# Binding a Plasmid Stabilization Protein from Granulicella mallensis

The target was a plasmid stabilization system protein from the bacterium Granulicella mallensis, or possibly one domain of it.

Target sequence: MEARVPDKALCCISAYQLTPKATRDIFDIWLWIALDSVESADRVEIAILENCQMLAEMPKAGHLRIDLTKKAVLVWPASPYDKYVIVYDPRSNPLRILRVVHASRRKVWRRGI

The site was a largely helical surface, running from target Thr23 to Leu49 and bordered by a strand at Tyr16 to Leu18. A 79-residue minibinder faced it mainly with its first and fourth helices.

Starting binder: DQAKELFTLFSIFGDMLRYMEKTGNEGSIKEVFKELPKDPEFGKNLRENPEFAEENLDLYEEMYEKYKEKKKEKEEKNQ

The two are predicted to dock like this:
């Protein structure tokens, strides 16, 4: 009946890990949105974390980052808030999430990889 | 689980911000966390996670300092 595995079960077993920089990135995003709406900040955070879980299940989904070819780094816009881009190492296990950045700030997050 | 911990962290922080705005409370985070669980509107997440809140009290203090800093920054831009 309720045989669909709820998202809570998936949240209890994480197949990805956030780096300290990625965690700080998510907090900064949450905080900036929360100045206007805590509810909106929560929705964006949840979406980012759900996209991280999807990437752990499909690590090749993102796009190559040619500026950082020494590291196998891919990027993925976090649907439905696609201005927030997840930067991750597709060959890591658990999947390492390296940064979460605003698309308009490409110069800044390049330096943090 | 990192995702659950992050969600819990931000949920309690958001509740704290809304509680402080509602009540005008300007006390320390430690003092607010003594009263927040009693609030029927915003206390639920802290009531359900008291040990998590206690373990992360220093982090909540840091988060609140950053919140105040960003709020001041935003207000200065709007002047």
């Amino acid at each position: 009946m309720e045989a669909r595995v709820p998202d809570k079960a998936l949240c209890c077993i994480s197949a990805y890990q956030l780096t300290p920089k990625a965690t700080r990135d998510i907090f900064d995003i949450w905080l900036w949105i929360a100045l206007d709406s805590v509810e909106s900040a929560d929705r964006v955070e949840i979406a980012i974390l759900e996209n991280c879980q999807m990437l752990a299940e499909m690590p090749k989904a993102g796009h190559l980052r040619i500026d950082l070819t020494k590291k196998a780094v891919l990027v993925w816009p976090a649907s439905p808030y696609d201005k927030y881009v997840i930067v991750y190492d597709p060959r890591s296990n658990p999947l390492r999430i390296l940064r979460v950045v605003h698309a308009s700030r490409r110069k800044v997050w390049r330096r943090g990889i | 689980d990192q995702a659950k911990e992050l969600f819990t962290l931000f949920s309690i922080f958001g509740d704290m911000l809304r509680y402080m705005e509602k009540t005008g409370n300007e006390g320390s985070i430690k003092e607010v966390f003594k009263e927040l669980p009693k609030d029927p509107e915003f206390g639920k997440n802290l009531r359900e996670n008291p040990e998590f809140a206690e373990e992360n009290l220093d982090l909540y203090e840091e988060m609140y300092e950053k919140y105040k800093e960003k709020k001041k920054e935003k207000e200065e831009k709007n002047q």

All structures and binding changes described here came from computation, not from experiment. Each step applied mutations to the baseline, the best design up to that point, and they were carried forward only if the variant surpassed it.

## 1. G14T and K74R

Binder Gly14 grazed target Trp30 and Val38, while binder Lys74 rested on target Leu35 and formed a salt bridge with Asp36. Together, G14T and K74R were predicted to impair binding.

The arginine kept both interactions and added packing and a backbone hydrogen bond with target Trp32. The threonine only brushed Trp30, however, and binder Arg18 and Lys71 lost their contacts. Extra bulk at position 14 may have disturbed the fit.

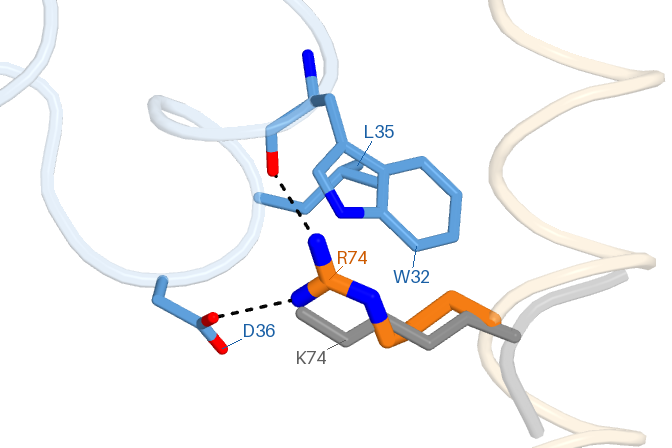
K74R beside target Trp32, Leu35 and Asp36, with the old side chain gray, the new one orange and target residues blue. These views use one predicted model apiece and draw its polar contacts as dashes; the text follows the consensus of the predictions, so the two can differ.

## 2. L6F and K74E

L6F enlarged a leucine that lay against target Ile26 and Leu49, and K74E reversed the charge paired with target Asp36. The combination was predicted to be strongly deleterious.

The model could not place this variant reliably. Repulsion between the glutamate and Asp36 was a plausible cause, though the phenylalanine may have contributed.

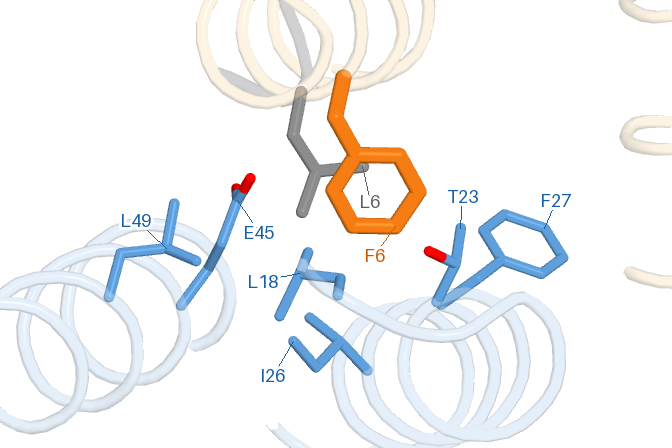
L6F among target Leu18, Thr23, Ile26, Phe27, Glu45 and Leu49.

## 3. D1Y and Q2R

At the binder's N-terminus, Asp1 touched target Cys12, and Gln2 lay against target Leu18, hydrogen bonding to its backbone. D1Y with Q2R was predicted to diminish binding.

The tyrosine met target Thr23 and made a backbone-to-backbone hydrogen bond with Leu18, while the arginine merely skimmed Ser14. The rearranged terminus apparently did not make up for the glutamine's grip on the strand.

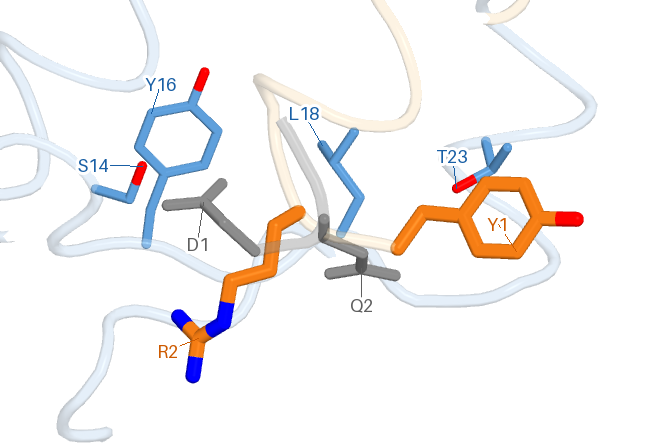
D1Y and Q2R near target Ser14, Tyr16, Leu18 and Thr23, with the old binder laid onto the new pose.

## 4. A3G and K74P

A3G removed a methyl group lying lightly against target Tyr16 and Leu49, and K74P replaced the lysine that reached target Leu35 and Asp36. Binding was predicted to be impaired.

The glycine stayed in faint contact, but the proline held no lasting contact with the target. Besides the lost salt bridge, the tendency of both glycine and proline to destabilize helices may have mattered.

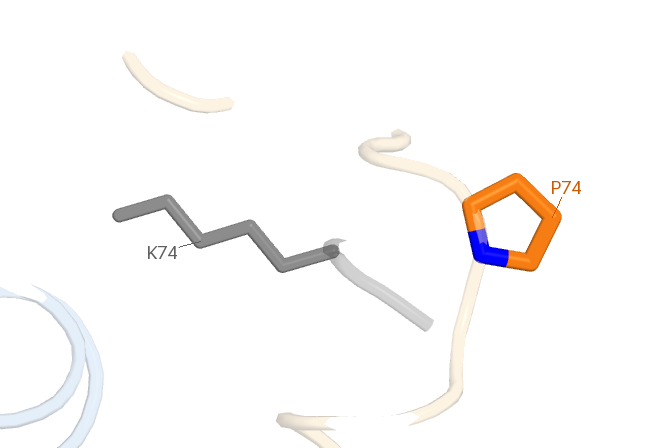
K74P, with the old binder laid onto the new pose and no target residue close enough to be drawn.

## 5. F7W and F13Q

Binder Phe7 sat on target Ile46, and binder Phe13 on target Trp30. Introducing F7W and F13Q was predicted to diminish binding sharply.

No dependable binding mode emerged. Tryptophan may have been too large for its space, or glutamine too polar to cover Trp30.

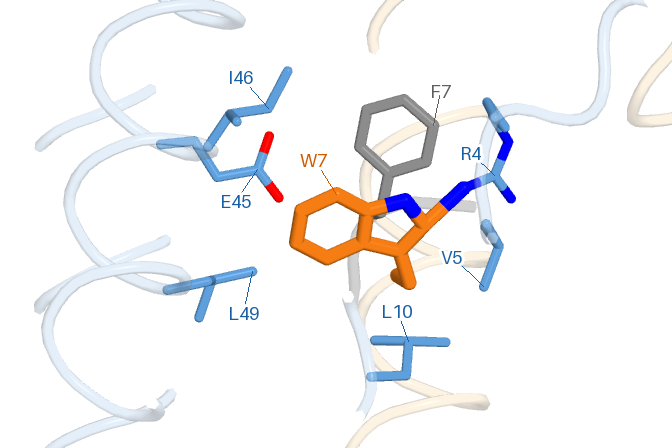
F7W among target Arg4, Val5, Leu10, Glu45, Ile46 and Leu49.

## 6. D1Y and F13Y

Tyrosines replaced binder Asp1, beside target Cys12, and binder Phe13, against target Trp30. This pair was predicted to impair binding severely.

The arrangement of the complex was again uncertain. D1Y had appeared in the milder loss of step 3, so suspicion fell on the new hydroxyl at position 13, which would be costly to bury without a partner.

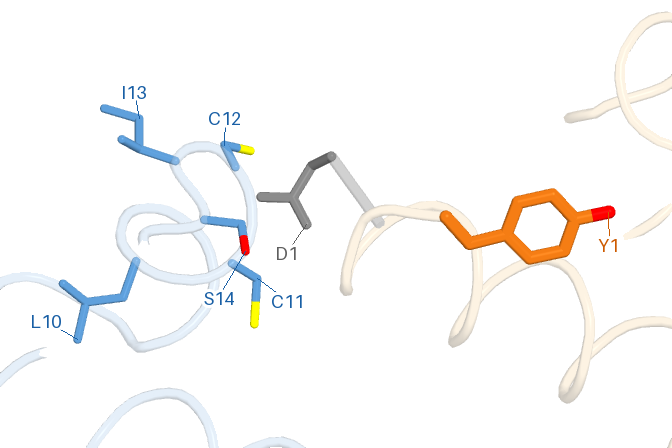
D1Y near target Leu10 to Ser14, with the variant laid onto the earlier design's pose.

## 7. D1L and L17R

D1L replaced the aspartate next to target Cys12, while L17R put a charge in place of a leucine covering target Trp30. The variant was predicted to bind far more weakly.

The arginine lay on target Val38 instead of Trp30. The new leucine's backbone bonded to target Leu18, but binder Gln2 lost its hold there, and binder Leu6 left target Ile26. Uncovering part of Trp30 probably contributed to the loss.

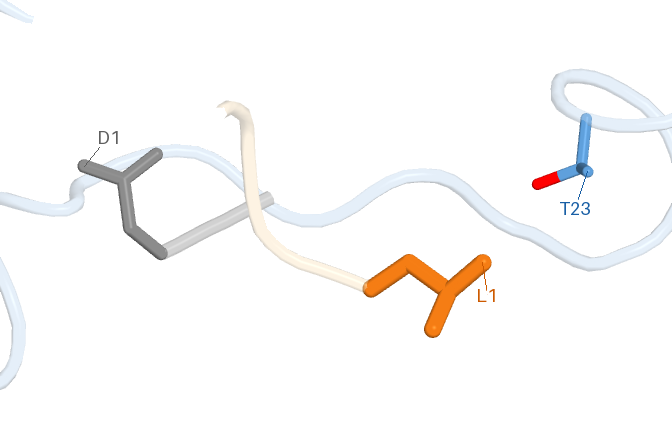
D1L near target Thr23, with the old binder laid onto the new pose.

## 8. F10Y and K74P

Binder Phe10 nestled among target Ile26, Phe27, Trp30 and Glu45, and binder Lys74 paired with target Asp36. F10Y with K74P was predicted to be highly deleterious.

The model found no convincing placement. Since K74P had accompanied a smaller loss in step 4, the result suggested that this mostly nonpolar pocket tolerated a hydroxyl poorly.

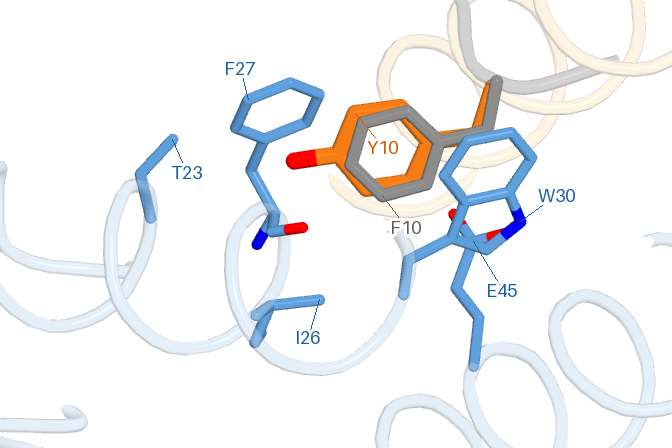
F10Y among target Thr23, Ile26, Phe27, Trp30 and Glu45.

## 9. D1E and F13Y

D1E lengthened the acidic side chain by target Cys12, and F13Y added a hydroxyl to the ring on target Trp30. The two were predicted to diminish binding greatly.

The glutamate made no persistent contact, while the tyrosine lay on target Trp30 and Leu31, and binder Lys71 left target Leu35. F13Y had now shared in a large loss with different partners, consistent with a need for a nonpolar side chain there.

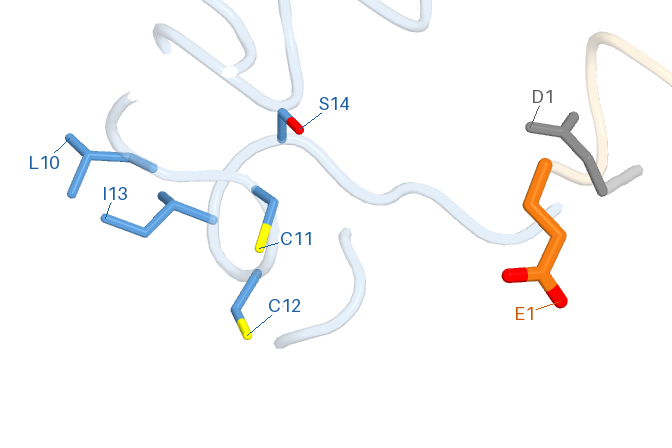
D1E near target Leu10, Cys11, Cys12, Ile13 and Ser14.

## 10. A3F and K74I

Binder Ala3, just within reach of target Tyr16 and Leu49, became phenylalanine, and Lys74, the partner of target Leu35 and Asp36, became isoleucine. The predicted effect was deleterious.

The new ring settled against Tyr16 and Leu49, but the isoleucine scarcely reached Leu35 and could form no salt bridge. Any gain from packing seemed insufficient to offset that loss.

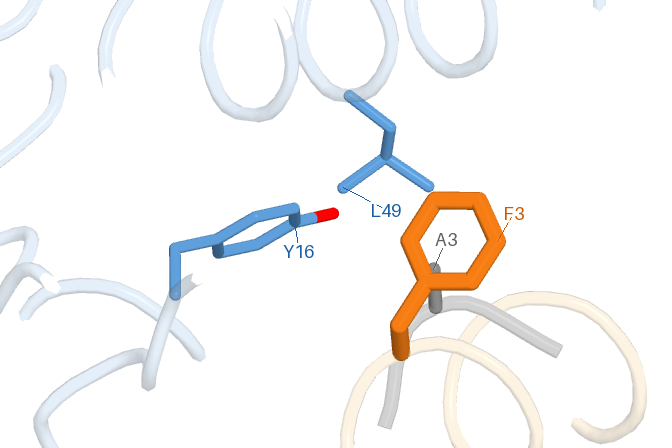
A3F beside target Tyr16 and Leu49.

## 11. Y67M and K71Q

On the binder's fourth helix, Tyr67 covered target Leu31 and Leu35, and Lys71 also leaned on Leu35. Y67M and K71Q were predicted to impair binding.

Both new residues touched Leu35, but the methionine exchanged Leu31 for Ala34. A broad ring may have covered this hydrophobic patch better than a flexible chain, although removing the lysine's charge could also have mattered.

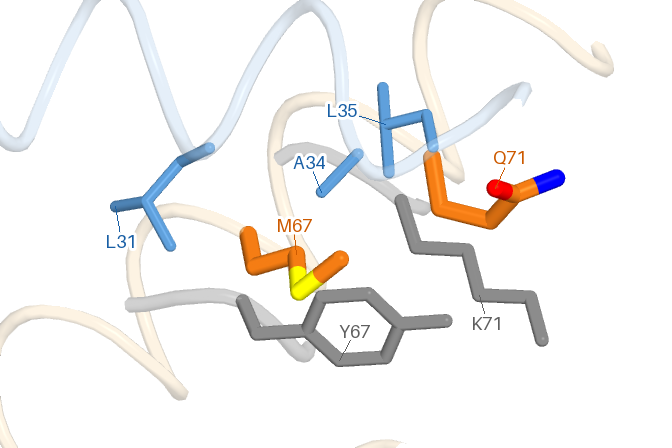
Y67M and K71Q facing target Leu31, Ala34 and Leu35.

## 12. D1E and F10Y

This step combined D1E, next to target Cys12, with F10Y, in the pocket formed by target Ile26, Phe27, Trp30 and Glu45. It was predicted to be strongly deleterious.

The glutamate only glanced off target Ser14. The tyrosine hydrogen bonded to the backbone of Phe27 but no longer lay against Ile26. Taken with step 8, this suggested that even a hydrogen bond could not compensate for disturbed packing in the pocket.

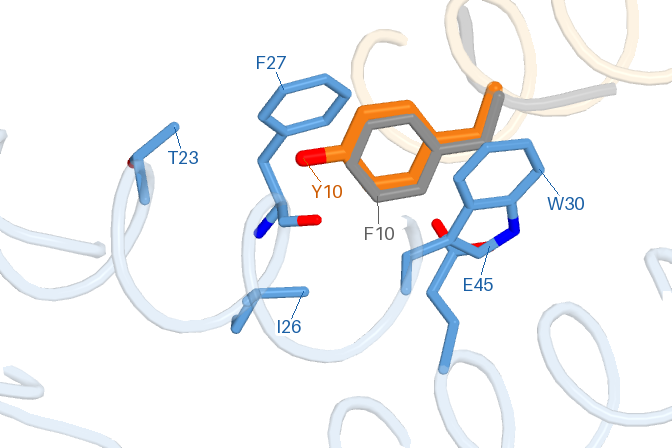
F10Y with target Thr23, Ile26, Phe27, Trp30 and Glu45.

## 13. L6E and K70F

L6E placed an acid where leucine had met target Ile26 and Leu49, and K70F placed a ring where lysine had crossed target Leu31 and Leu35. Binding was predicted to diminish.

The phenylalanine contacted target Asp28, Leu31 and Trp32, whereas the glutamate had only fleeting contact with Leu18, Thr23 and Glu45. Losing a hydrophobic anchor at position 6 was a likely cost.

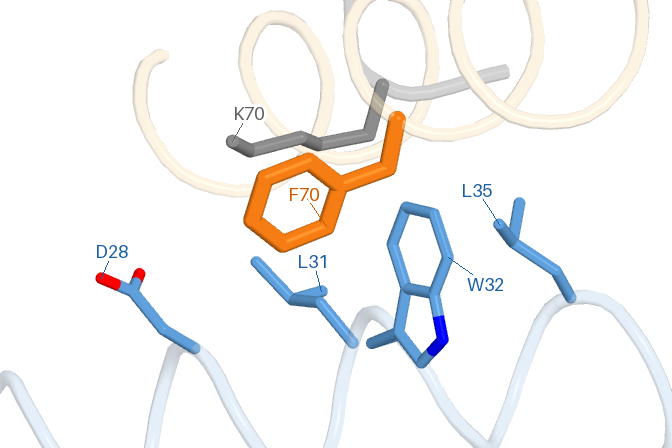
K70F beside target Asp28, Leu31, Trp32 and Leu35.

## 14. L6F and F13L

Binder Leu6, on target Ile26 and Leu49, traded residue types with binder Phe13, on target Trp30. The exchange was predicted to impair binding.

The phenylalanine kept the old contacts and added target Leu18, Thr23 and Phe27, while the leucine still covered Trp30. Binder Leu9 took the place of Lys66 on Phe27. These contacts did not explain the loss, and the starting design remained the baseline.

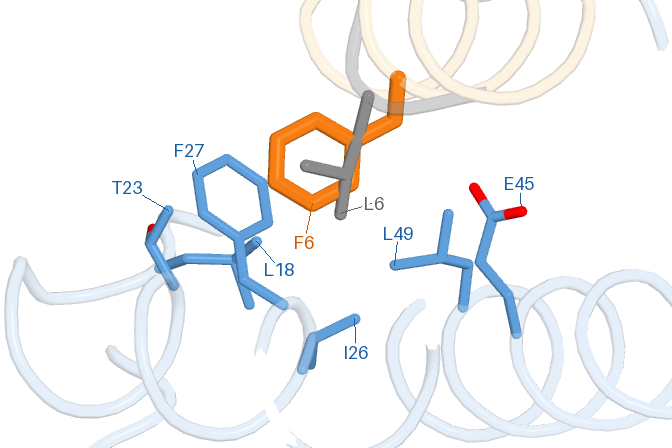
L6F with target Leu18, Thr23, Ile26, Phe27, Glu45 and Leu49.

## 15. E55K and K70A

E55K reversed the charge of a residue with no regular target contact, and K70A shortened the lysine lying across target Leu31 and Leu35. The pair was predicted to improve binding and became the new baseline.

Binder Lys55 stayed clear of the target, the alanine still touched both leucines, and binder Lys66 no longer sat near the like-charged target Arg24. Relief of that repulsion, or alanine's preference for helices, may have helped, but neither mutation was tested alone.

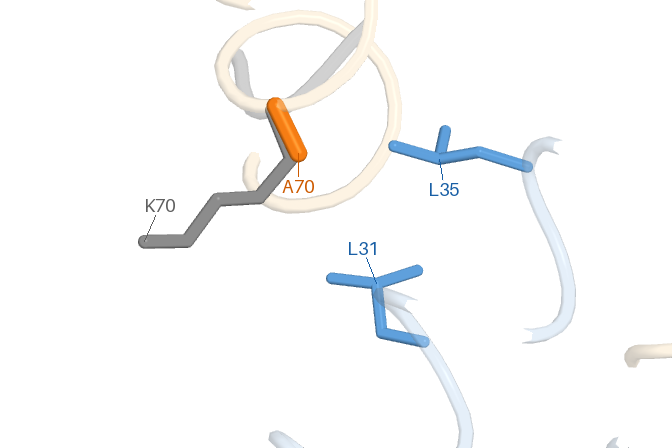
K70A against target Leu31 and Leu35.

## 16. D1L and R18W

In this baseline, binder Asp1 brushed target Cys12, Ile13 and Ser14, and binder Arg18 rested on target Val38. D1L with R18W was predicted to diminish binding substantially.

The leucine only skirted target Tyr16 to Leu18 and Thr23, and the tryptophan found no stable contact. As in step 7, binder Gln2 let go of target Leu18, and the clash of charges between binder Lys66 and target Arg24 also returned. These shifts probably added to the cost of leaving Val38.

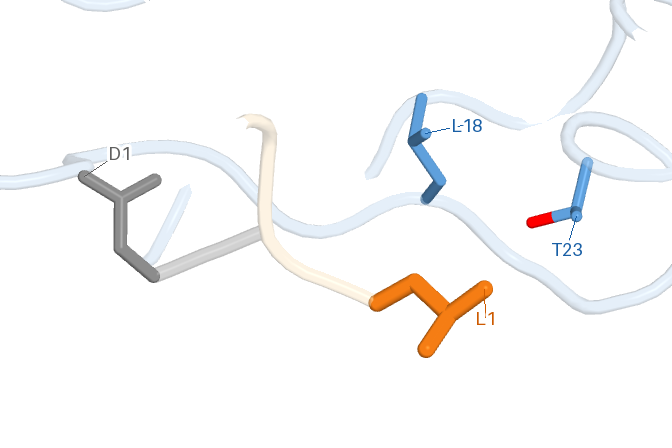
D1L near target Leu18 and Thr23, with the old binder laid onto the new pose.

## 17. F7H and F13L

Binder Phe7 now lay against target Leu10 and Ile46, and binder Phe13 against target Phe27 and Trp30. F7H and F13L were predicted to boost binding, and both joined the baseline.

The histidine kept Ile46 and gained a hydrogen bond to target Glu45. The leucine stayed on Trp30, while binder Leu6, Leu9 and Leu59 closed around Phe27. A compact ring with a hydrogen bond donor plausibly suited this partly acidic spot. F13L had also appeared in the loss at step 14, so its own contribution was unclear.

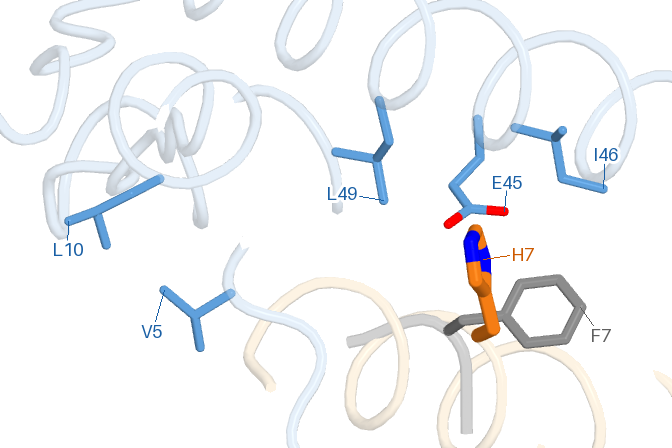
F7H among target Val5, Leu10, Glu45, Ile46 and Leu49.

## 18. Y64G and K66E

Binder Tyr64 had no consistent target contact, while binder Lys66 now touched target Leu31 and formed a salt bridge with Asp28. Y64G with K66E was predicted to impair binding heavily, and the baseline stood.

The glutamate paired with target Arg24 but also sat close to the acidic Asp28. Binder Ala70 and Lys74 lost target Trp32, and binder Lys71 lost target Leu35. Charge repulsion, a helix loosened by glycine, or both could have been responsible.

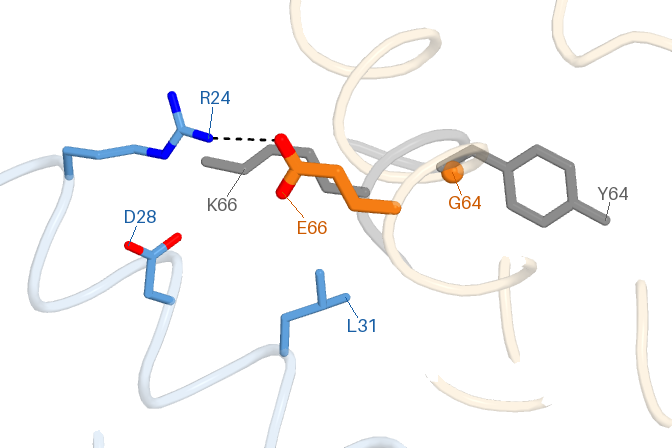
K66E and Y64G, with target Arg24, Asp28 and Leu31.

## What the target wants from a binder

The best design came from step 17 and carried F7H, F13L, E55K and K70A. Its interface was modelled with confidence, and it was predicted to bind far better than the starting design.

Final binder: DQAKELHTLFSILGDMLRYMEKTGNEGSIKEVFKELPKDPEFGKNLRENPEFAEKNLDLYEEMYEKYKEAKKEKEEKNQ

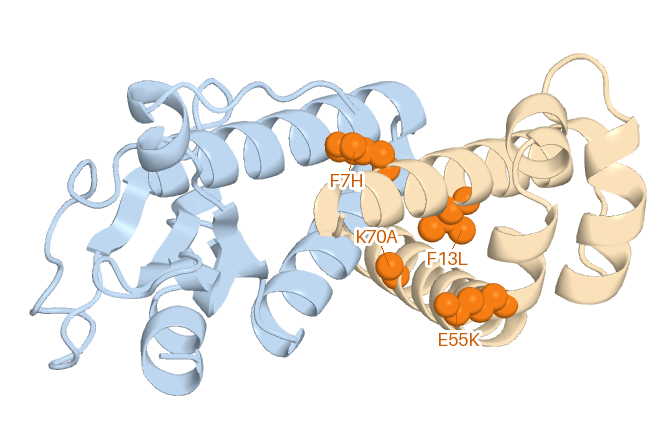
The final complex, with the target pale blue, the binder pale orange and side chains that differ from the start shown as orange spheres.

Because mutations came in pairs, preferences at single positions remained inferences. The predictions favored a nonpolar core on the binder's first helix: Phe10 among target Ile26, Phe27, Trp30 and Glu45, leucines 13 and 17 on Trp30, and Leu6 on Phe27 and Leu49. Around it, they favored binder Gln2 bonding to the backbone of target Leu18, binder His7 bonding to target Glu45, and binder Arg18 beside target Val38.

On the fourth helix, the favored design set Leu59 and Met63 against target Phe27, and the ring of Tyr67 over target Leu31, Ala34 and Leu35. A small residue sufficed at position 70, while lysines 66 and 74 paired with target Asp28 and Asp36.

The predictions disfavored variants with hydroxyls or other polar groups at binder positions 10 and 13, charges at 6 and 17, larger rings at 6 and 7, acids at 66 and 74, or glycine or proline introduced into the helices. No variant replacing binder Asp1 or Lys74 came out ahead, and added contacts alone were no guarantee of better predicted binding.